# Redesigning an antibody against an MmcQ/YjbR family protein

The starting design is an antibody Fv, a pair of VH and VL domains, modelled against an MmcQ/YjbR family DNA-binding protein from Opitutaceae.

Target sequence: MAATLTLVRRLALALPEVTERLCHGTPTFYVRKKLMLRMWEDGETLVCKLPMELRDTLIDEAPDVFSTTDHYRDYPTVLINLNAVSPSVLATRITAAWREVAPAKLVAQHPTLST

Starting design: VH: QVQLQQSGPGLVKPSGTLSLTCAVSGASGSLVLEESWVRQSPGRGLEWIGGIRFYGKREYSPSLKSRVTMSVDQPKNQFSLHLTSVTAADTAVYYCARVDLDGEYWGQGTLVTVSS VL: DIQLTQSPSSLSVSVGDRVTITCRASQASVSVDAWYQQKPGKAPKLLLYAADKLQSGVPSRFSGSGSGTDFTLTISSLQPEDFATYYCQHYSLVTFFGGGTKVEIK

Computed backbone of the complex, before any changes:
Amino acid sequence: MAATLTLVRRLALALPEVTERLCHGTPTFYVRKKLMLRMWEDGETLVCKLPMELRDTLIDEAPDVFSTTDHYRDYPTVLINLNAVSPSVLATRITAAWREVAPAKLVAQHPTLST
Amino acid sequence: QVQLQQSGPGLVKPSGTLSLTCAVSGASGSLVLEESWVRQSPGRGLEWIGGIRFYGKREYSPSLKSRVTMSVDQPKNQFSLHLTSVTAADTAVYYCARVDLDGEYWGQGTLVTVSS
Amino acid sequence: DIQLTQSPSSLSVSVGDRVTITCRASQASVSVDAWYQQKPGKAPKLLLYAADKLQSGVPSRFSGSGSGTDFTLTISSLQPEDFATYYCQHYSLVTFFGGGTKVEIK
């Protein structure tokens, strides 16, 4: 299965209390009221929450998959190129975004997702 | 090669419970995105009944939600459908399906008839 | 309510014909995520995913397109093995299928 918006939906909407809505015309995913993922208008770039300290490591290891811009420099996010990311890496990043953004009590209720 | 083999009775009495099991063999250990059930009434289209998403989240069709449950038997690599309080309107061919990172796979189908 | 409305419900066509099947979403947040082919007595077979991407092993005469609420499956030159029923699908928290389009021999 190729990494597309369809795969993003399958991965994100399976996580506890994740919802999708349009935000300024693009698909955006929330756990409760907090943004965890946002599609760019190009349909090929996914904004994904993560710990700030991990971003540079991901970009250094796979710069064709992970990037950032000056706009996102001070935000705990990475840009994922859906045309380059493997489905398994995408699954890992989306699950980790949920873990990063979800309330600690919700994460504690799902111990198979907390690591 | 991944195969989905269905089992369960093909005849159920009205007001009874429809129970089907899907056994998965040959799976590669890829992340399972969903294991689901879909039905098709004679001469009608496909209807999604529900699925077990990765991490165990159950989602059910709103029209069937009050009567449906699904379960997983991990040691046997099986997942099951239970539909309660059945009527003639539940007569259909029932399919199990699996989506993982490597592909999408369907069972052979089971005709279940609800009749006295 | 989220709905996918397919049209036509059936087609009578000849080998070599260009076939177009439409699927209309009830609202703009609903997309067609897949197209399936089903032959009598068989389980559905995935043809297209992500609206327009061919599944492995699917002939290039199948193509998909869509914008807004209108999505299409096209068979550029119908072959004898293409007589079947075709379904569109939307995937979200719940999954919806269109009502199906039966493509049968004229």
């Amino acid at each position: 299965m190729a990494a597309t918006l369809t795969l993003v939906r399958r991965l994100a909407l399976a996580l506890p209390e994740v919802t999708e809505r349009l935000c300024h015309g693009t698909p955006t995913f929330y756990v409760r009221k907090k943004l965890m993922l946002r599609m760019w208008e190009d349909g090929e770039t996914l904004v994904c929450k993560l710990p700030m300290e991990l971003r540079d490591t991901l970009i250094d290891e796979a710069p064709d998959v992970f990037s950032t811009t000056d706009h996102y420099r001070d935000y705990p996010t990475v840009l994922i190129n859906l045309n380059a990311v493997s489905p398994s890496v995408l699954a890992t990043r989306i699950t980790a975004a949920w873990r990063e953004v979800a309330p600690a009590k919700l994460v504690a209720q799902h111990p198979t997702l907390s690591t | 090669q991944v195969q989905l083999q269905q089992s369960g009775p093909g005849l159920v009495k009205p007001s009874g419970t429809l129970s089907l099991t899907c056994a998965v063999s040959g799976a590669s250990g890829s992340l399972v995105l969903e294991e689901s059930w879909v039905r098709q009434s004679p001469g009608r289209g496909l209807e999604w009944i529900g699925g077990i998403r990765f991490y165990g989240k159950r989602e059910y069709s709103p029209s069937l939600k009050s009567r449906v449950t699904m379960s997983v038997d991990q040691p046997k690599n099986q997942f099951s459908l239970h539909l309660t309080s059945v009527t003639a309107a539940d007569t259909a061919v029932y399919y199990c399906a699996r989506v993982d990172l490597d592909g999408e796979y369907w069972g052979q189908g089971t005709l279940v008839t609800v009749s006295s | 309510d989220i709905q996918l409305t397919q049209s036509p419900s059936s087609l009578s066509v000849s080998v070599g014909d260009r076939v177009t099947i439409t699927c209309r979403a009830s609202q703009a947040s609903v997309s067609v995520d897949a197209w399936y082919q089903q032959k009598p007595g068989k389980a559905p077979k995935l043809l297209l995913y992500a609206a327009d991407k061919l599944q492995s092993g699917v002939p290039s005469r199948f193509s998909g397109s869509g914008s807004g609420t209108d999505f299409t499956l096209t068979i550029s030159s119908l072959q004898p093995e293409d007589f079947a029923t075709y379904y569109c699908q939307h995937y979200s928290l719940v999954t919806f299928f269109g009502g199906g389009t039966k493509v049968e021999i004229k």

Every structure and outcome here is a computational prediction, not a laboratory measurement. Numbering runs sequentially along each chain rather than following an antibody scheme, and binder residues are marked VH or VL.

The Fv sits across the target's N-terminal helix. VH L33 lies against target M1, R10 and L11, while VH L101 forms a backbone hydrogen bond with M1 and touches P87. In CDR-H2, VH R53, F54 and K57 gather around target A14, and VH Y55 reaches target L15, T95 and L113. Target R9 has a salt bridge with VL D33 and a hydrogen bond with VL S31. VL Y91 rests against target R9 and R10, and VL L93 against target L13.

## Trial 1: VH R53L

According to the prediction, the VH R53L variant binds far better than the starting design. The arginine pressed against target A14, whereas the leucine only grazes it, and the pose shifts. VH F54 now reaches target A91 and VH L101 reaches target L7, though VH K57 lets go of target L13 and A14.

A long, charged side chain may be awkward beside this nonpolar patch, so removing it could let the Fv settle. The substitution is carried forward.

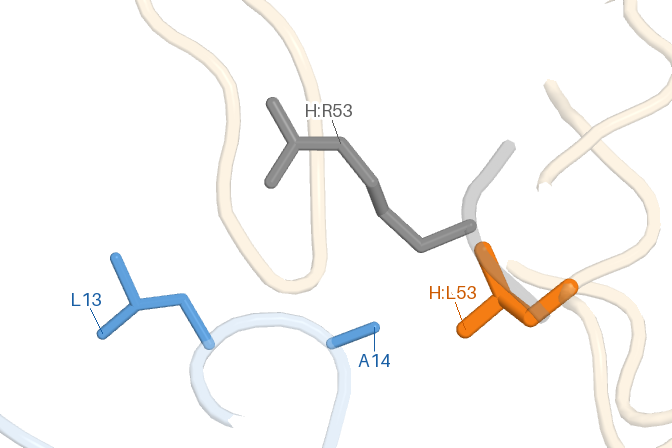
VH R53L beside target L13 and A14, with the old side chain gray, the new one orange and target residues blue. In every panel, a dashed line is a polar contact in that particular model; the text counts only contacts that most of the models share.

## Trial 2: VH F54R

The predicted change in binding for VH F54R is negligible. The phenylalanine touched target L11, A14 and A91. The arginine keeps A14 and hydrogen-bonds to T95 and the L11 backbone, so polar contacts may be making up for lost packing. The best design so far is unchanged.

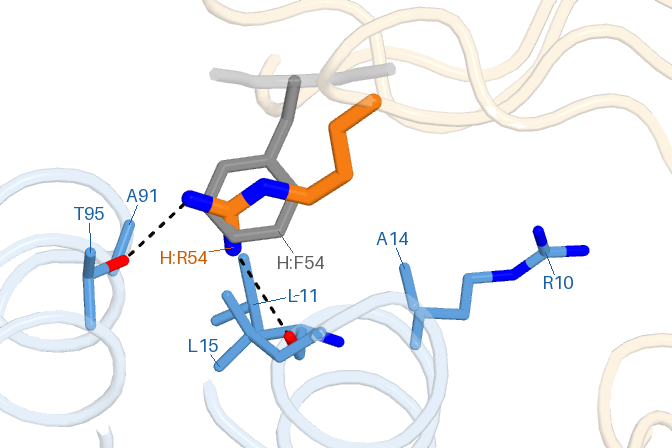
VH F54R among target L11, A14, A91 and T95.

## Trial 3: VH F54R/Y55F and VL S31D

VH F54R/Y55F with VL S31D improves predicted binding. VL S31 had only slight contact with target R9, but the aspartate forms a salt bridge to it. VH F55, lacking tyrosine's hydroxyl, trades a hydrogen bond to the target A14 backbone for packing on that residue, and retains target L15 and L113.

The pose shifts again, restoring the bond from VH K57 to the target L13 backbone and breaking the VL D33 salt bridge. An acid beside arginine and a nonpolar ring among leucines both make chemical sense, although neither is tested alone. All three substitutions are kept.

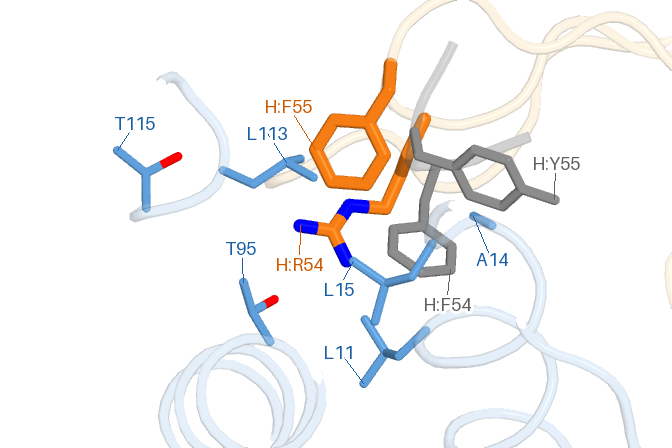
VH Y55F and F54R near target L11, A14, L15 and L113, with the old binder laid onto the new pose.

## Trial 4: VH L31I/L33E and VL L93F

Under VH L31I/L33E and VL L93F, predicted affinity falls far below that of the best design so far. No reliable pose emerges, so the new contacts are unknown. Previously, VH L33 lay against target M1 and R10, VH L31 skimmed target L11 and A91, and VL L93 touched target L13. Burying a charge at VH 33 could be costly, but the other substitutions may share the blame.

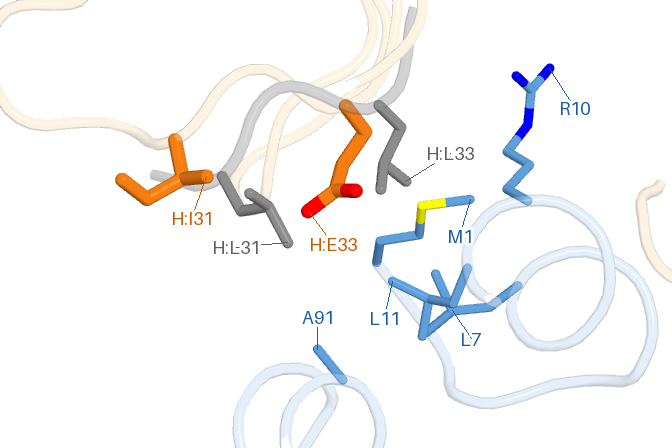
VH L33E and L31I near target M1, R10 and L11, with the variant laid onto the earlier design's pose.

## Trial 5: VH D102M and VL D33H/H90W/Y91F

If VH D102M and VL D33H/H90W/Y91F are applied, binding is expected to drop sharply. VL H33 loses the aspartate's contact with target T6, VL W90 finds no stable partner, and VL F91 keeps target R10 but loses R9. VH 102 stays on the fringe of target M1. Disruption around target T6 and R9 is a plausible cause, and the set is discarded.

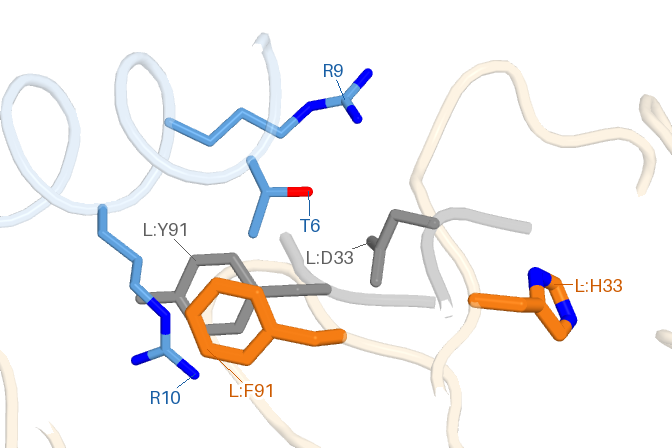
VL Y91F and D33H beside target T6, R9 and R10.

## Trial 6: VH R54A/D102G/G103N and VL L93I

With VH R54A/D102G/G103N and VL L93I, modelled binding goes down. VH A54 and VL I93 hardly reach target A14 and L13, respectively, where their predecessors made firm contact. VH G102 gains a backbone hydrogen bond with target M1, while VH 103 remains peripheral. The new bond apparently does not repay the lost packing.

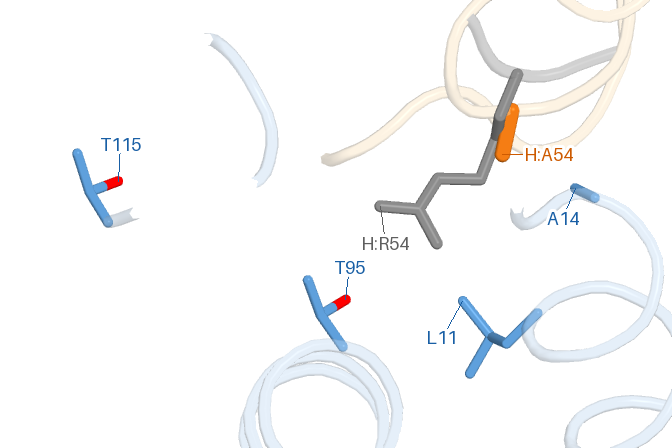
VH R54A near target L11, A14 and T95.

## Trial 7: VH R54V/K57V/V99Q

The VH R54V/K57V/V99Q variant is predicted to bind much worse than the best design so far. Valine cannot reproduce the side-chain hydrogen bond from VH K57 to the target L13 backbone, and both new valines merely brush the helix. VH Q99 hydrogen-bonds to target R10, replacing nonpolar contact with M1 and R10. Lost reach in CDR-H2 may account for part of the decline.

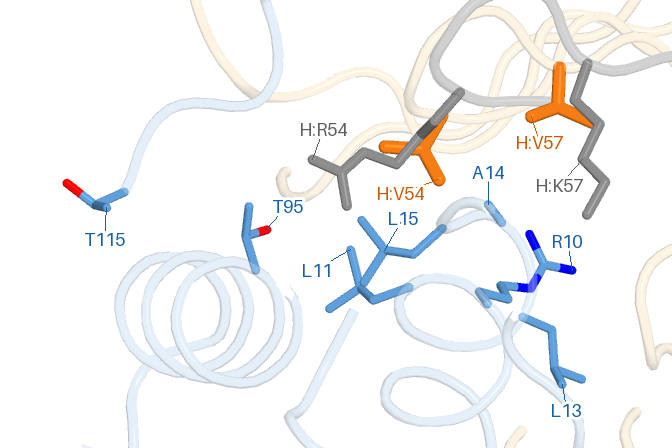
VH R54V and K57V along target R10, L11, L13 and A14.

## Trial 8: VH R54I/D102E and VL D31N/D33L

The computed effect of VH R54I/D102E with VL D31N/D33L is a large decrease in binding. VL N31 offers target R9 a backbone hydrogen bond in place of the salt bridge, and VL L33 loses target T6. VH I54 sits loosely by target A14, and VH 102 still only grazes target M1. Removing two acids near target R9 is a likely contributor.

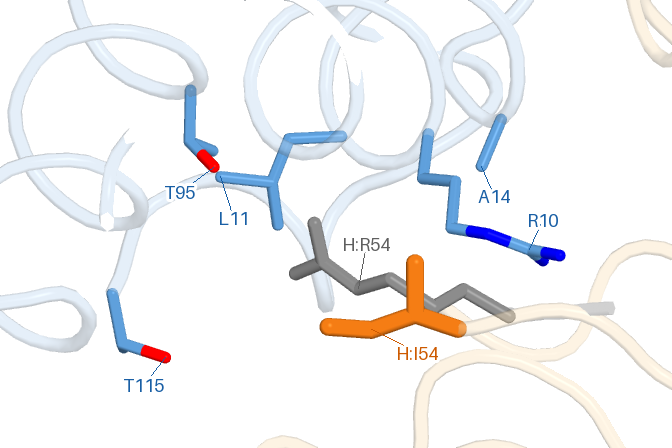
VH R54I near target R10, L11 and A14.

## Trial 9: VH L33T and VL D31Y/H90R

VH L33T with VL D31Y/H90R greatly weakens predicted binding. The smaller VH T33 keeps target R10 but loses M1. VL Y31 lies against target R9 and P27 without the former salt bridge, and VL R90 brings a positive charge close to that same arginine. VL D33 regains its salt bridge, but repulsion and lost packing may outweigh it.

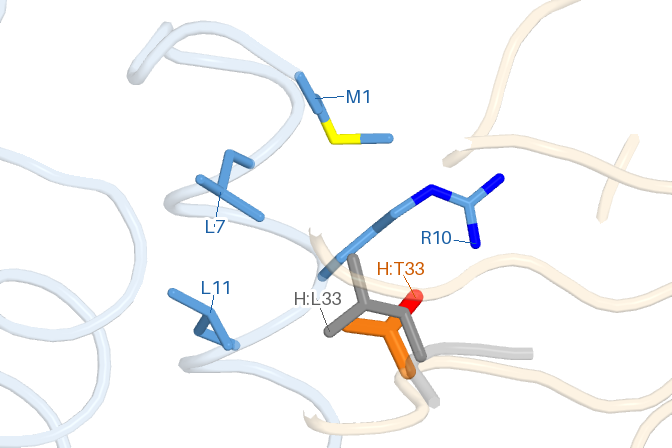
VH L33T among target M1, L7, R10 and L11.

## Trial 10: VH R54W/D102T and VL A28P/A50K

Under VH R54W/D102T and VL A28P/A50K, modelled affinity moves steeply downward. VH W54 covers target L11 and A14 and hydrogen-bonds to the helix backbone, and VH T102 gains a backbone bond with target M1.

Against that, VL K50 gives up the alanine's contact with target T4, VL P28 has no lasting contact, and VH K57 loses its bond to target L13. The contacts do not readily explain so large a fall.

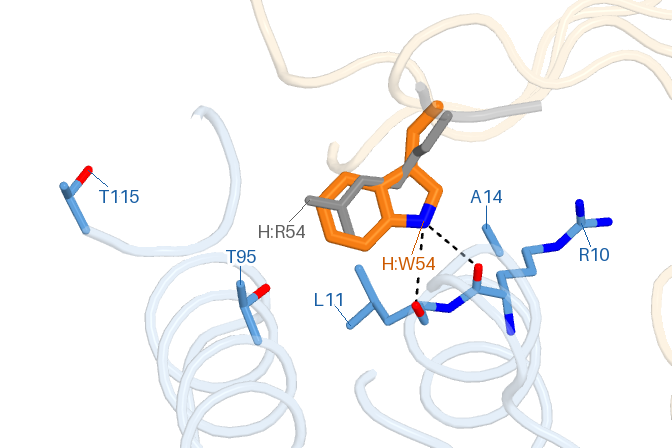
VH R54W beside target R10, L11 and A14.

## Trial 11: VH D100E/D102A and VL S29Y

If the binder takes VH D100E/D102A and VL S29Y, binding is expected to go down. Both VH positions remain marginal to target M1, and VL Y29 touches target L22 as the serine did. Neighbouring contacts are both gained and lost, leaving no clear explanation.

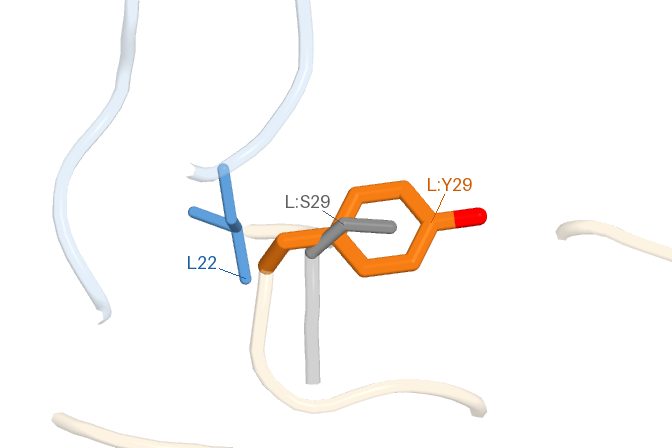
VL S29Y next to target L22.

## Trial 12: VH D102V and VL A28Y/S92I

With VH D102V and VL A28Y/S92I, predicted binding falls a long way. VL I92 presses on target R9, where the serine only skimmed L13. VL Y28 finds no stable contact, its neighbour VL S29 loses target L22, and VH 102 stays peripheral. Extra nonpolar bulk may disturb the surroundings of target R9, though this trial cannot isolate that effect.

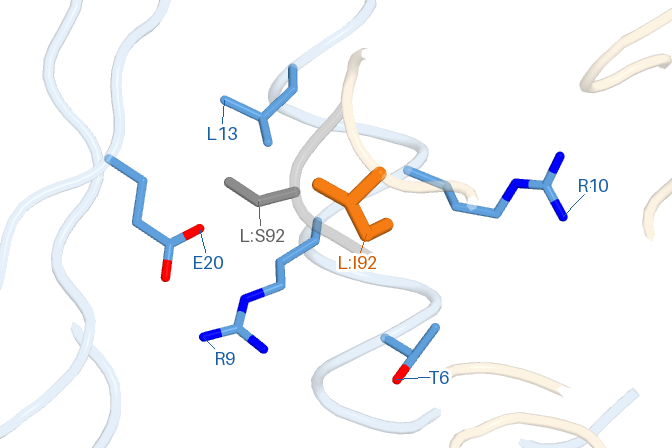
VL S92I near target R9, R10 and L13.

## Trial 13: VH L101I and VL S29T/D31S/T95V

The prediction has VH L101I with VL S29T/D31S/T95V binding worse than the best design so far. VH I101 retains target M1 and P87 but loses S88. VL T29 loosens on target L22, and VL 95 stays out of contact. Returning VL 31 to serine removes its salt bridge with target R9, again suggesting that an acid is useful there.

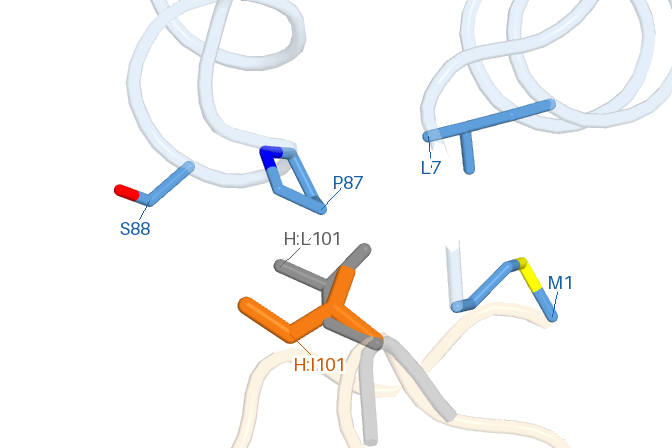
VH L101I among target M1, L7, P87 and S88.

## Trial 14: VH E59V

The computed change in binding for VH E59V is essentially none. Neither glutamate nor valine holds a contact with the target, which probably explains why losing the charge matters so little. The trial 3 design remains the best design so far.

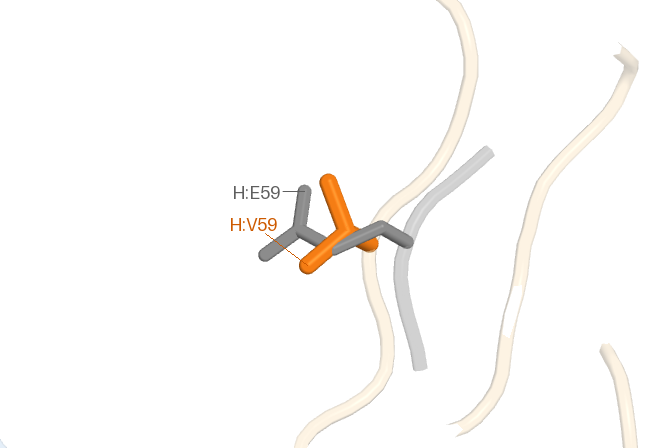
VH E59V, with no target residue close enough to be drawn.

## Trial 15: VL L93N

VL L93N has no appreciable effect on predicted binding. Asparagine rests against target L13 as leucine did. Since a polar side chain does about as well, this position seems to depend little on hydrophobic burial. The substitution is not kept.

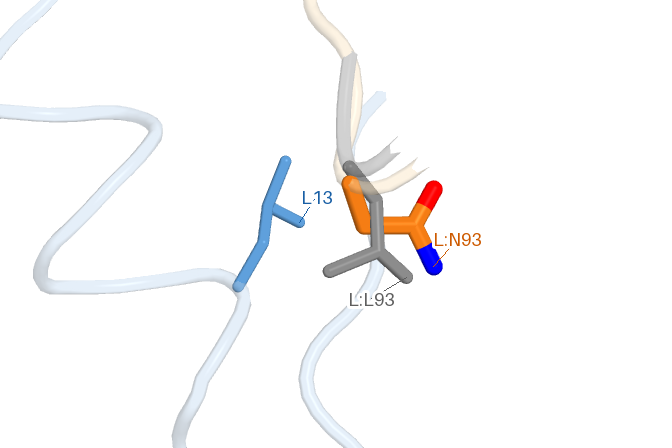
VL L93N beside target L13.

## Trial 16: VH K57R

Under VH K57R, predicted affinity hardly moves. Arginine preserves the hydrogen bond to the target L13 backbone, adds one to the L15 backbone and touches A14. Either long, basic side chain appears able to serve this end of the helix, and the extra contacts bring no evident benefit. Lysine stays.

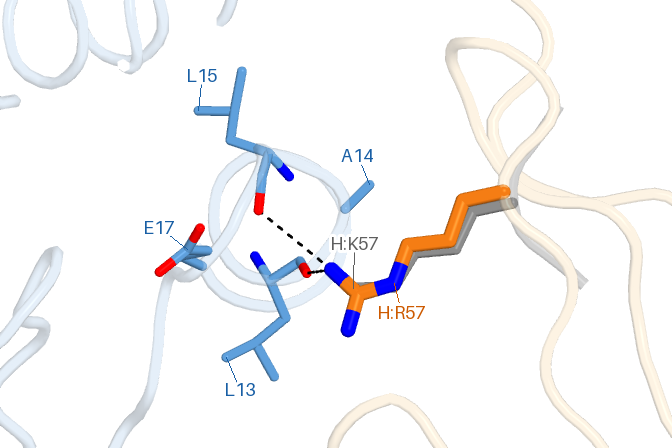
VH K57R near target L13, A14, L15 and E17.

## Trial 17: VH E34P and VL K53Q/L93I

If VH E34P and VL K53Q/L93I are introduced, binding is expected to fall sharply. The variant cannot be placed reliably on the target. VH E34 had formed a salt bridge with target R10, VL L93 had touched target L13, and VL K53 had no stable partner. Proline removes the acid and may distort the backbone, making it a reasonable but unproven suspect.

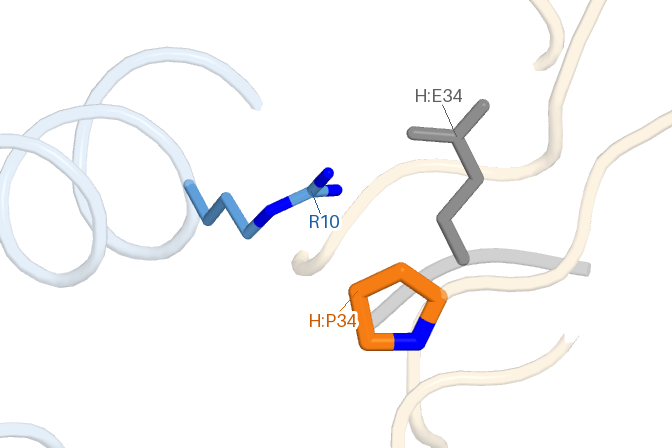
VH E34P by target R10, with the variant laid onto the earlier design's pose.

## Trial 18: VH D102E/E104D and VL Y91F/L93G

With VH D102E/E104D and VL Y91F/L93G, predicted binding goes up. VL F91 keeps the tyrosine's contacts with target R9 and R10 and adds L13, from which VL G93 largely withdraws. The VH substitutions preserve their charges and make little or no contact, while VH L33 and L101 both gain target L7.

Removing the VL 93 side chain may give the ring room to reach target L13. Still, no single substitution can take the credit, and VL Y91F and VH D102E each appeared earlier in a combination that fared far worse. All four are kept.

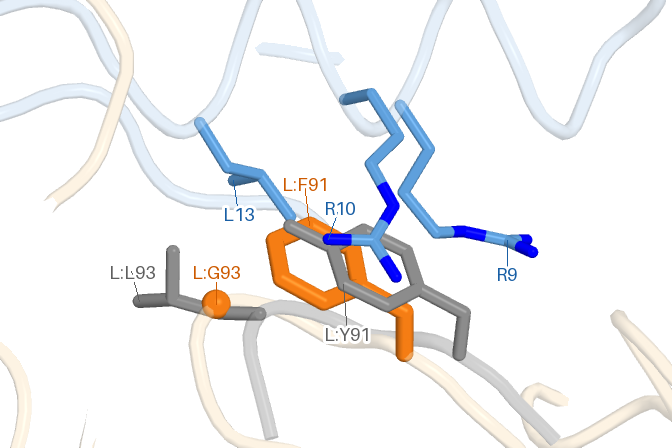
VL Y91F and L93G beside target R9, R10 and L13.

## The final design: VH R53L/F54R/Y55F/D102E/E104D and VL S31D/Y91F/L93G

The best design overall combines the substitutions of trials 1, 3 and 18. It is predicted to bind far better than the start, and its interface is modelled with confidence.

Final sequence: VH: QVQLQQSGPGLVKPSGTLSLTCAVSGASGSLVLEESWVRQSPGRGLEWIGGILRFGKREYSPSLKSRVTMSVDQPKNQFSLHLTSVTAADTAVYYCARVDLEGDYWGQGTLVTVSS VL: DIQLTQSPSSLSVSVGDRVTITCRASQASVDVDAWYQQKPGKAPKLLLYAADKLQSGVPSRFSGSGSGTDFTLTISSLQPEDFATYYCQHFSGVTFFGGGTKVEIK

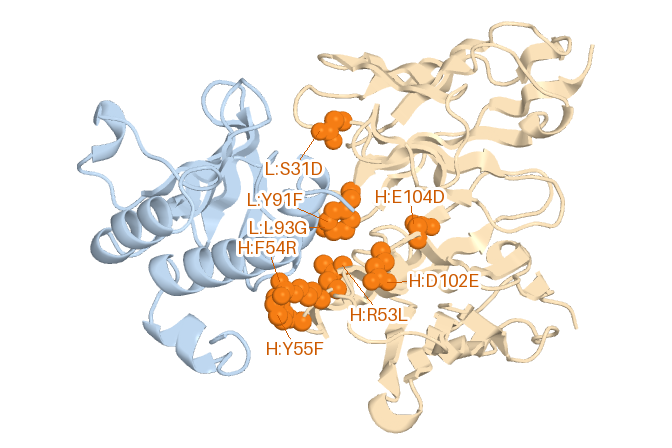
The whole final complex, with the target pale blue, the binder pale orange and side chains that differ from the start as orange spheres.

## What this target wants from a binder

The predictions favor acids facing the arginines of the target's N-terminal helix. VL D31 and D33 pair with target R9, and VH E34 pairs with target R10. Every variant that removes one of these acids fares worse, though always alongside other substitutions.

Around those charges, they favor nonpolar side chains: VH L33 and L101 near target M1 and L7, VH F55 against target A14, L15 and L113, and an aromatic ring at VL 91 across target R9, R10 and L13. The clearest single preference is for leucine over arginine at VH 53, beside target A14. Backbone hydrogen bonds complete the interface, with VH L101 holding target M1 and either lysine or arginine at VH 57 reaching target L13.

There is some freedom, since VH 54 accepts phenylalanine or arginine, VH 59 valine, and VL 93 asparagine or, in the final combination, glycine. The combined trials argue more tentatively against a positive charge near target R9, a polar residue at VH 33, proline at VH 34, and short side chains at VH 54 and 57. An added contact is not enough by itself to raise predicted affinity, so the existing salt bridges and packing are the first things to protect.